User: Which surface of this Sphingomonas Lrp family DNA-binding transcriptional regulator does the 93-residue minibinder cover?

Target: MAQERDKSARALDGFDRAILRLVQADNKMPQRRIGEAVNLSAAAVQRRIAAMEAAGVIARNVAIVDPDAVPLTITSIVEVQLINEHAPTVELARRMFLDTPEVQQCYYVTGGVSFMLVIVTSDMRAYSALTRKLFAEKAFIASYRSLIALDRVKADTSIIIP

Starting binder: SHFEESYRRIMEELQPKEEELRPFLSPEDLEEFRMFVRAQLRQLVRYQSFQTGIPPEEIPYEEFSKEDLEKLKENGRWMLEFLKQQAEMRKNQ

Here is the predicted structure of the unmutated complex.
């Protein structure tokens, strides 16, 4: 089921969708070039982008950094199980993960575990220390399982724009 | 190939730690360790290729800095310790 939009936001039209496909692929593309590709003036492109940013359709404009270049050599997918699923316990875990920079992604999930995390660290020593801090030392964490990535085959924030 | 030679030399240096921890690890754990070291070497090769412009398949072991090689080997040793810790957690369940 598609997520219902805020009533104050304008519905996306075909031009908006075409602009989104281009900017998601290359956020440095000049508005003139976008306009040529979608058959709008540069001014019209600018107005549509600004509106989509203001409405939160374009959530952020950021650079994507390659972890290998930093380097951050460890990516781990982590299954976390809380001692229970009561609201106070879930909120403690949510807050801790939100406040931990090494936790790149955090999902509260179905399927027999509580959270799925993507954790990125400089090395295995740092990873081991982090797991003690986040999991072993926390009474509200029942267990965790680390799946150390052998390759980041596809780690992309892009989405399809129908 | 250069990759396999580099892997072999790295694994030789990791052998003492692997032997130390072998009694605590399953055959599956040891396979995961080997896959991890290969993955770390692939990452280092890609990085070195980017830095030097040398194609990845042509990068010999001697092209890597001592610092980068030691960092990779330290990751390997800590991975073995981590696998031991994980194996101990399985026994306690």
């Amino acid at each position: 089921m598609a997520q219902e939009r805020d009533k104050s936001a304008r519905a996306l039209d075909g031009f908006d969708r075409a602009i989104l496909r281009l900017v998601q692929a290359d956020n440095k593309m000049p508005q003139r070039r976008i306009g040529e590709a979608v058959n709008l003036s540069a001014a019209a492109v600018q107005r549509r982008i600004a509106a989509m940013e203001a409405a939160g359709v374009i959530a952020r404009n950021v650079a994507i950094v390659d972890p290998d270049a930093v380097p951050l050599t460890i990516t781990s997918i982590v299954e976390v199980q809380l001692i229970n699923e009561h609201a106070p316990t879930v909120e403690l875990a949510r807050r801790m993960f939100l406040d931990t920079p090494e936790v790149q992604q955090c999902y509260y999930v179905t399927g027999g575990v509580s959270f799925m995390l993507v954790i990125v660290t400089s090395d295995m020593r740092a990873y081991s220390a982090l797991t003690r801090k986040l999991f072993a030392e926390k009474a509200f964490i029942a267990s965790y399982r680390s799946l150390i990535a052998l390759d980041r085959v596809k780690a992309d924030t892009s989405i399809i724009i129908p | 190939s250069h990759f396999e030679e580099s892997y072999r030399r790295i694994m030789e240096e990791l052998q003492p730690k692997e032997e130390e921890l072998r009694p605590f690890l399953s055959p599956e754990d040891l396979e995961e360790f080997r896959m991890f070291v290969r993955a770390q070497l692939r990452q280092l090769v890609r990085y070195q290729s980017f830095q030097t412009g040398i194609p990845p398949e042509e990068i010999p072991y001697e092209e890597f800095s001592k610092e980068d090689l030691e960092k990779l080997k330290e990751n390997g040793r800590w991975m073995l310790e981590f696998l031991k810790q994980q194996a101990e957690m399985r026994k306690n369940q």

Model: The binder's second and third helices cover a largely hydrophobic patch that includes target I74, M124, Y127, Y144, I148 and L150. All structures and binding outcomes here are predictions, with nothing measured.

User: With the starting binder as the template, what's the effect of F to I at position 36 and E to D at 74?

Model: Neutral for predicted binding, so the template stays. Binder F36 rests against target I74, M124 and I148, while isoleucine reaches only I148, an apparently tolerable loss. Neither acid at 74 makes a lasting contact.

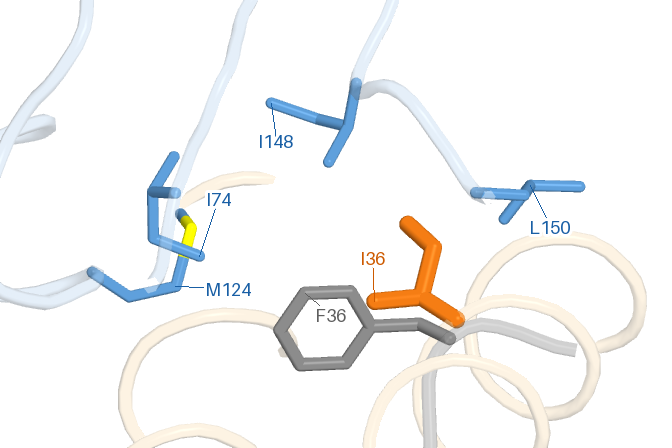
F to I at 36 near target I74, M124, I148 and L150, with the old side chain gray, the new orange and target residues blue. Only one of the repeated predictions is pictured each time, with dashes for its possible hydrogen bonds; the text goes by what most predictions agree on, which may be fewer bonds.

User: Would N to K at 75 with Q to H at 86 help or hurt?

Model: Hurt badly, by prediction. Binder N75 hydrogen-bonds to target T73 and the M124 backbone, while binder Q86 only grazes the surface. The variant cannot be placed reliably. Lysine may fit poorly where asparagine bonded, but neither edit is tested alone.

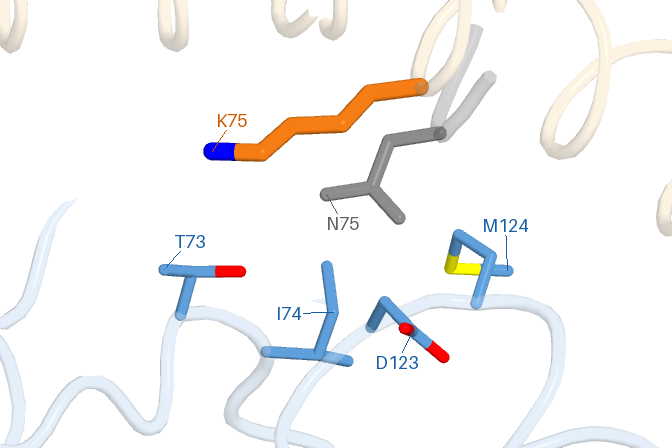
N to K at 75, with target T73, I74, D123 and M124.

User: What's the binding outcome of E to K at 74 and W to F at 78?

Model: A predicted reduction. Phenylalanine keeps tryptophan's contacts with target M124 and R125 but loses S128. Position 74 still has no stable partner, though a positive charge near target R125 could be unfavourable.

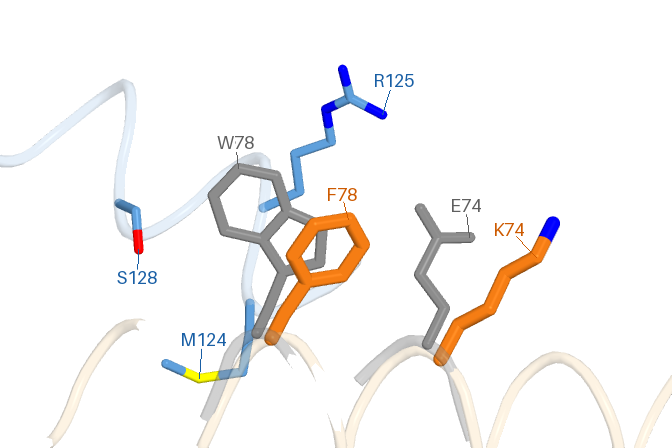
W to F at 78 and E to K at 74, with target M124, R125 and S128.

User: What's the verdict on E to D at 74 with W to A at 78?

Model: Favourable: predicted binding improves, and this becomes the template. Alanine still touches target M124 and R125, and binder D74 and E81 both gain salt bridges to that arginine. D74 had no such contact with tryptophan present, so removing the ring may let the acids approach.

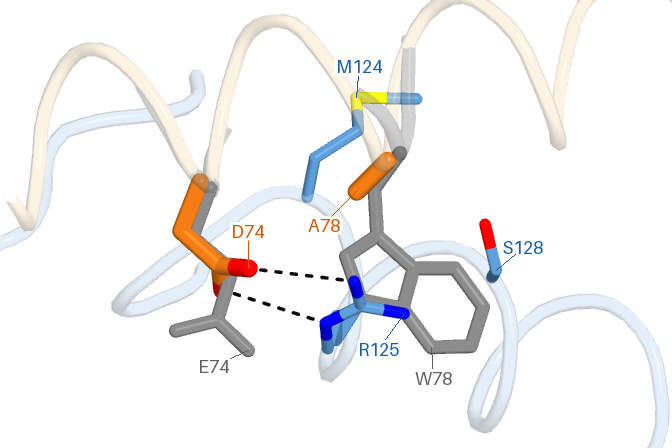
W to A at 78 and E to D at 74, with target M124, R125 and S128.

User: What's the effect of Q to H at 40 and R to Y at 77?

Model: Negative, as modelled. Binder Q40's hydrogen bond to the target T73 backbone gives way to simple packing, while either residue at 77 only brushes target R125. Binder E81 also loses its salt bridge, so lost polar contacts may explain the decline.

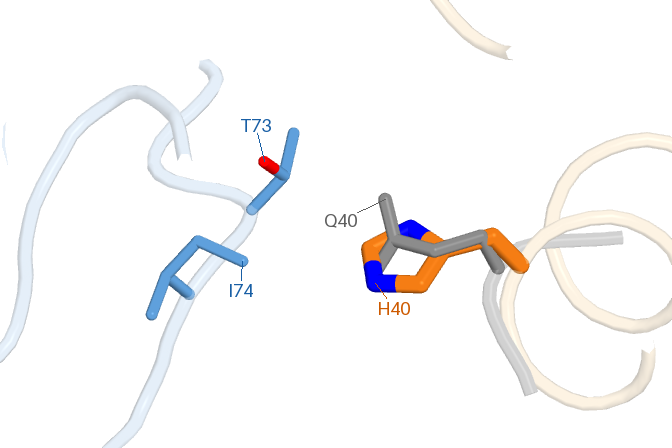
Q to H at 40, with target T73 and I74.

User: Would F to V at 82 help or hurt?

Model: Hurt severely, with no dependable predicted placement. Binder F82 lies against target M124, Y127 and S146. Valine is probably too short to fill that space, and its branched shape suits helices less well.

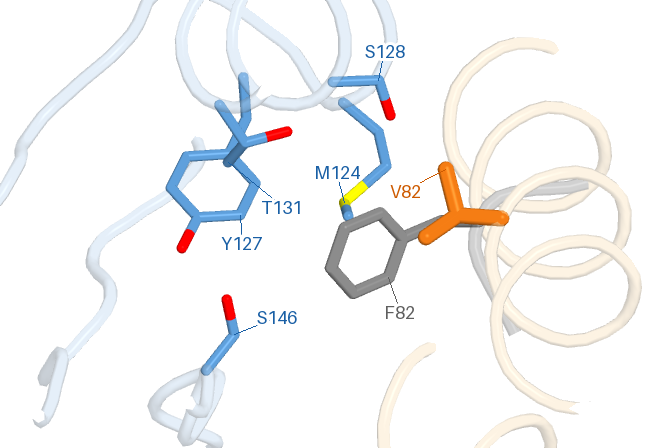
F to V at 82, overlaid on the template's pose, with target M124, Y127, S128, T131 and S146.

User: What's the outcome of Q to H at 43 with K to L at 71?

Model: A predicted improvement, and both edits enter the template. Position 43 trades a hydrogen bond to target D68 for one to the L150 backbone, plus packing against D151. Binder Y47 also settles against target D68 and A69. Position 71 only skims the target before and after.

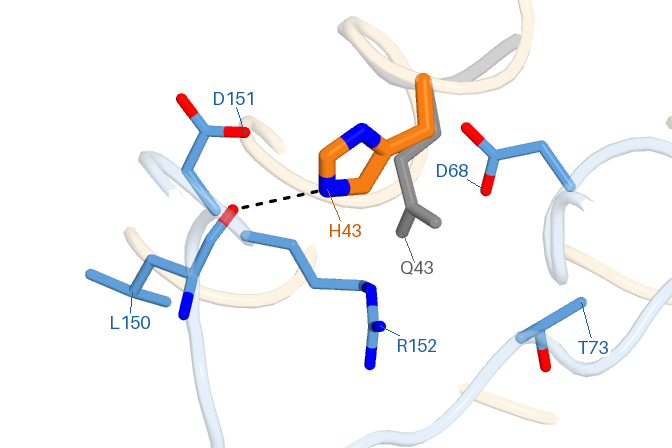
Q to H at 43, with target D68, T73, L150, D151 and R152.

User: What's the verdict on A to L at 78?

Model: Unfavourable, with weaker predicted binding. Leucine touches target M124 and R125 as alanine does, but binder H43 and R46 move from target L150 and D151 toward D68 and D66. Extra bulk here may nudge the neighbouring helix away from better partners.

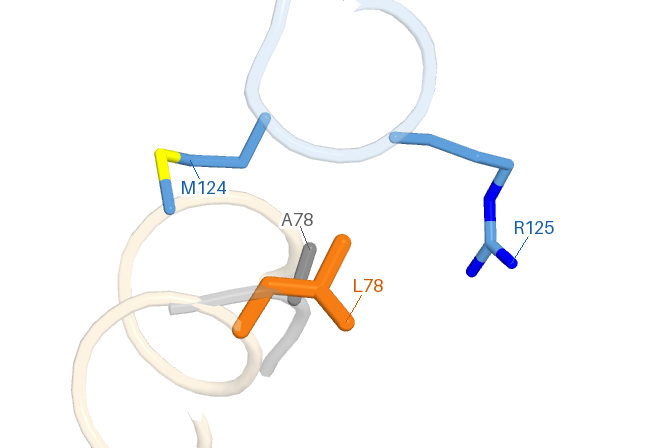
A to L at 78, with target M124 and R125.

User: What's the effect of L to P at 71 and Q to E at 86?

Model: Negative, in the prediction. Binder Q86 hydrogen-bonds to target Y144 in this template, whereas glutamate hardly reaches it. Proline loses leucine's faint contacts and may distort the helix, which could explain why binder D74 lets go of target R125.

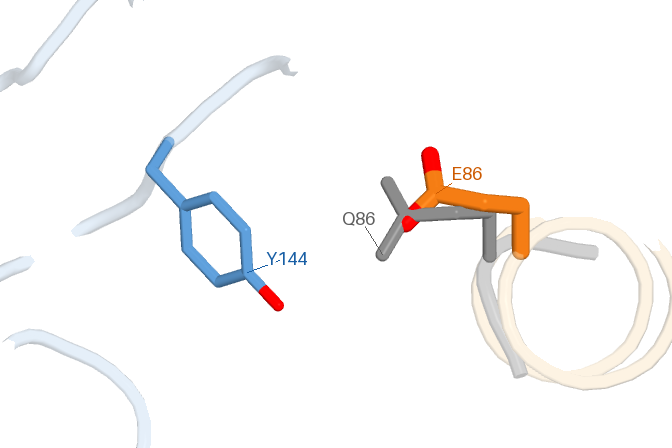
Q to E at 86, with target Y144.

User: Would F to K at 50 with Q to E at 85 help or hurt?

Model: Help, by prediction, making this the template. Binder Q85 only grazes target R132, while glutamate supplies the charge for a salt bridge. Binder F36 also regains target M124. Neither residue at 50 holds a contact here, so the bridge is a plausible but unisolated cause.

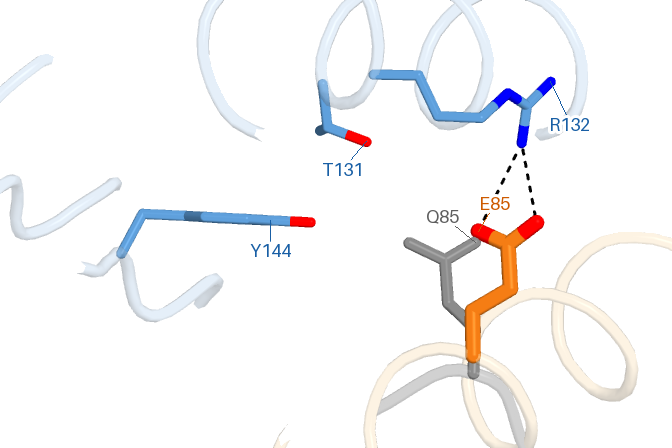
Q to E at 85, with target T131, R132 and Y144.

User: What's the binding outcome of L to K at 71?

Model: A predicted improvement, so lysine returns to the template. Leucine by now rests on target T73. Lysine instead lies along target L72 and hydrogen-bonds to the S122 backbone, which suits a long chain with a polar tip. Binder Q40 and L72 also gather onto target L72, although Q40 gives up its backbone bond.

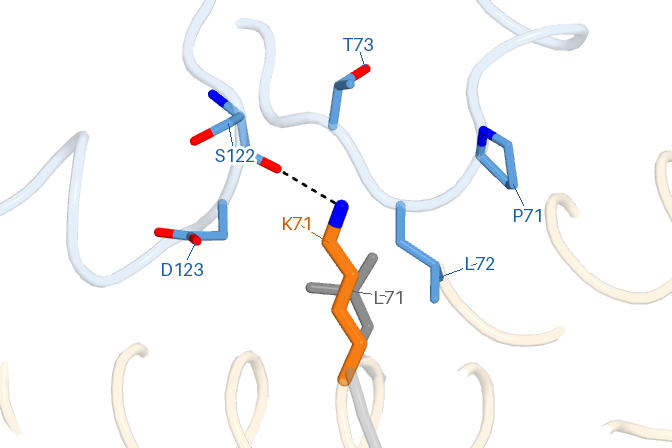
L to K at 71, with target P71, L72, T73, S122 and D123.

User: What's the verdict on H to E at 43 with K to Y at 71?

Model: Unfavourable, with far weaker predicted binding. Histidine's hydrogen bonds are replaced by a negative charge near target D68 and D151, which probably repel it. Tyrosine keeps the bond to target S122 but loses the packing on target L72. The binder shifts, and its R46 loses a salt bridge to target D151.

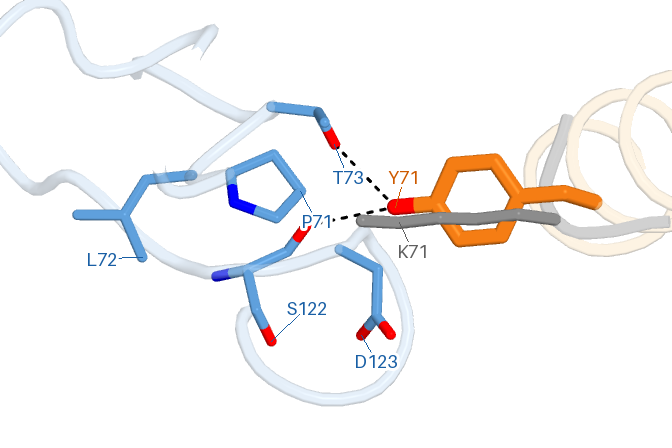
K to Y at 71, with target P71, L72, T73, S122 and D123.

User: What's the effect of A to G at 39 and M to I at 89?

Model: Neutral as computed, so the template stays. Packing loosens against target L150 and Y144, respectively. New contacts may compensate: binder R42 bonds to the target L150 backbone, and binder R46 pairs with target D68.

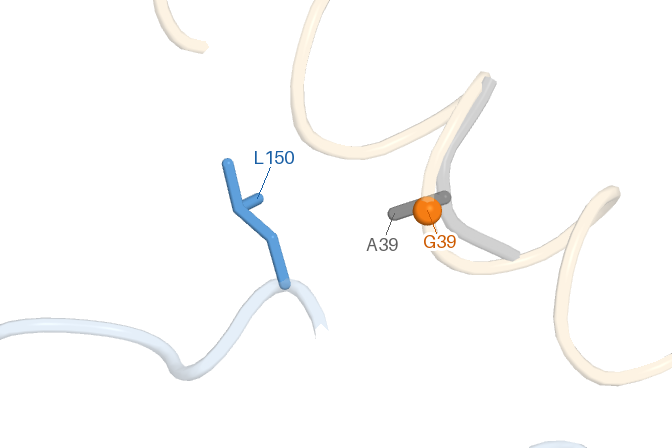
A to G at 39, with target L150.

User: Would L to P at 72 help or hurt?

Model: Hurt, as modelled. Binder L72 nestles against target L72, and proline loses that contact, as do binder Q40 and K71. Hydrogen bonds to target T73 return, but apparently cannot offset the lost packing or possible helix strain.

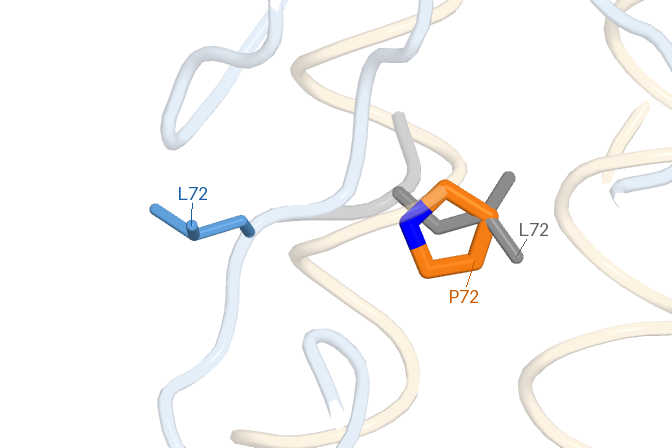
L to P at binder position 72, with target L72.

User: What's the outcome of F to R at 36 with Q to R at 40?

Model: A large predicted reduction. Position 36 keeps only target I148, position 40 moves from target L72 to T73, and binder Y47 and K71 lose packing. Isoleucine at 36 was tolerated with the same lone contact, so charge on this hydrophobic patch, disruption around target L72, or both may be responsible.

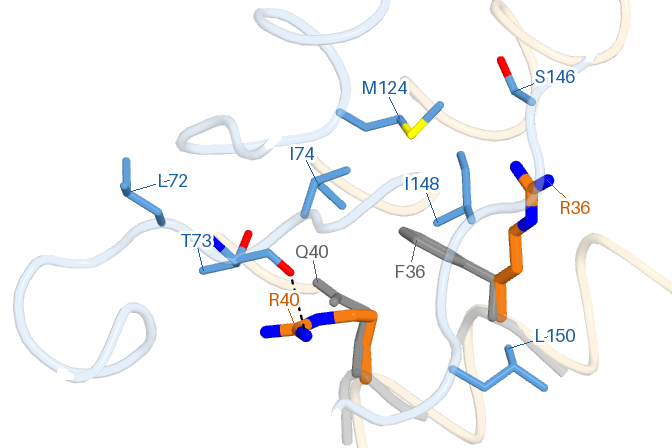
F to R at 36 and Q to R at 40, with target L72, T73, I74, M124 and I148.

User: Which variant ranks best overall?

Model: The template formed by restoring lysine at 71: SHFEESYRRIMEELQPKEEELRPFLSPEDLEEFRMFVRAQLRHLVRYQSKQTGIPPEEIPYEEFSKEDLEKLKDNGRAMLEFLKEQAEMRKNQ

Its predicted binding is far better than the start's, with a confidently modelled interface. It carries Q to H at 43, F to K at 50, E to D at 74, W to A at 78 and Q to E at 85.

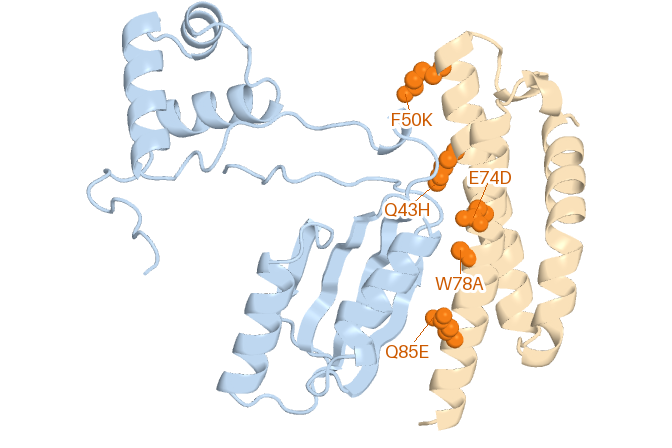
The whole final complex, with the target pale blue, the binder pale orange and side chains that differ from the start as orange spheres.

User: What does this target want from a binder?

Model: The predictions favour a hydrophobic centre, with an aromatic ring at binder 82 and nonpolar residues at 36 and 79 around target M124 and I148. Small alanine suits 78 when aspartate occupies 74. Binder Q40, K71 and L72 cluster on target L72, while binder H43, N75 and Q86 supply hydrogen bonds.

Around that centre, they favour complementary charges. Binder D74 and E81 face target R125, and binder E85 faces target R132. Binder R46 pairs with target D151 and, in the final model, binder K50 with target D66.

They argue against shrinking 82 to valine, leucine at 78 and proline at 72. Paired edits also caution, less certainly, against an acid at 43, lysine at 75, proline at 71 and arginines at 36 and 40.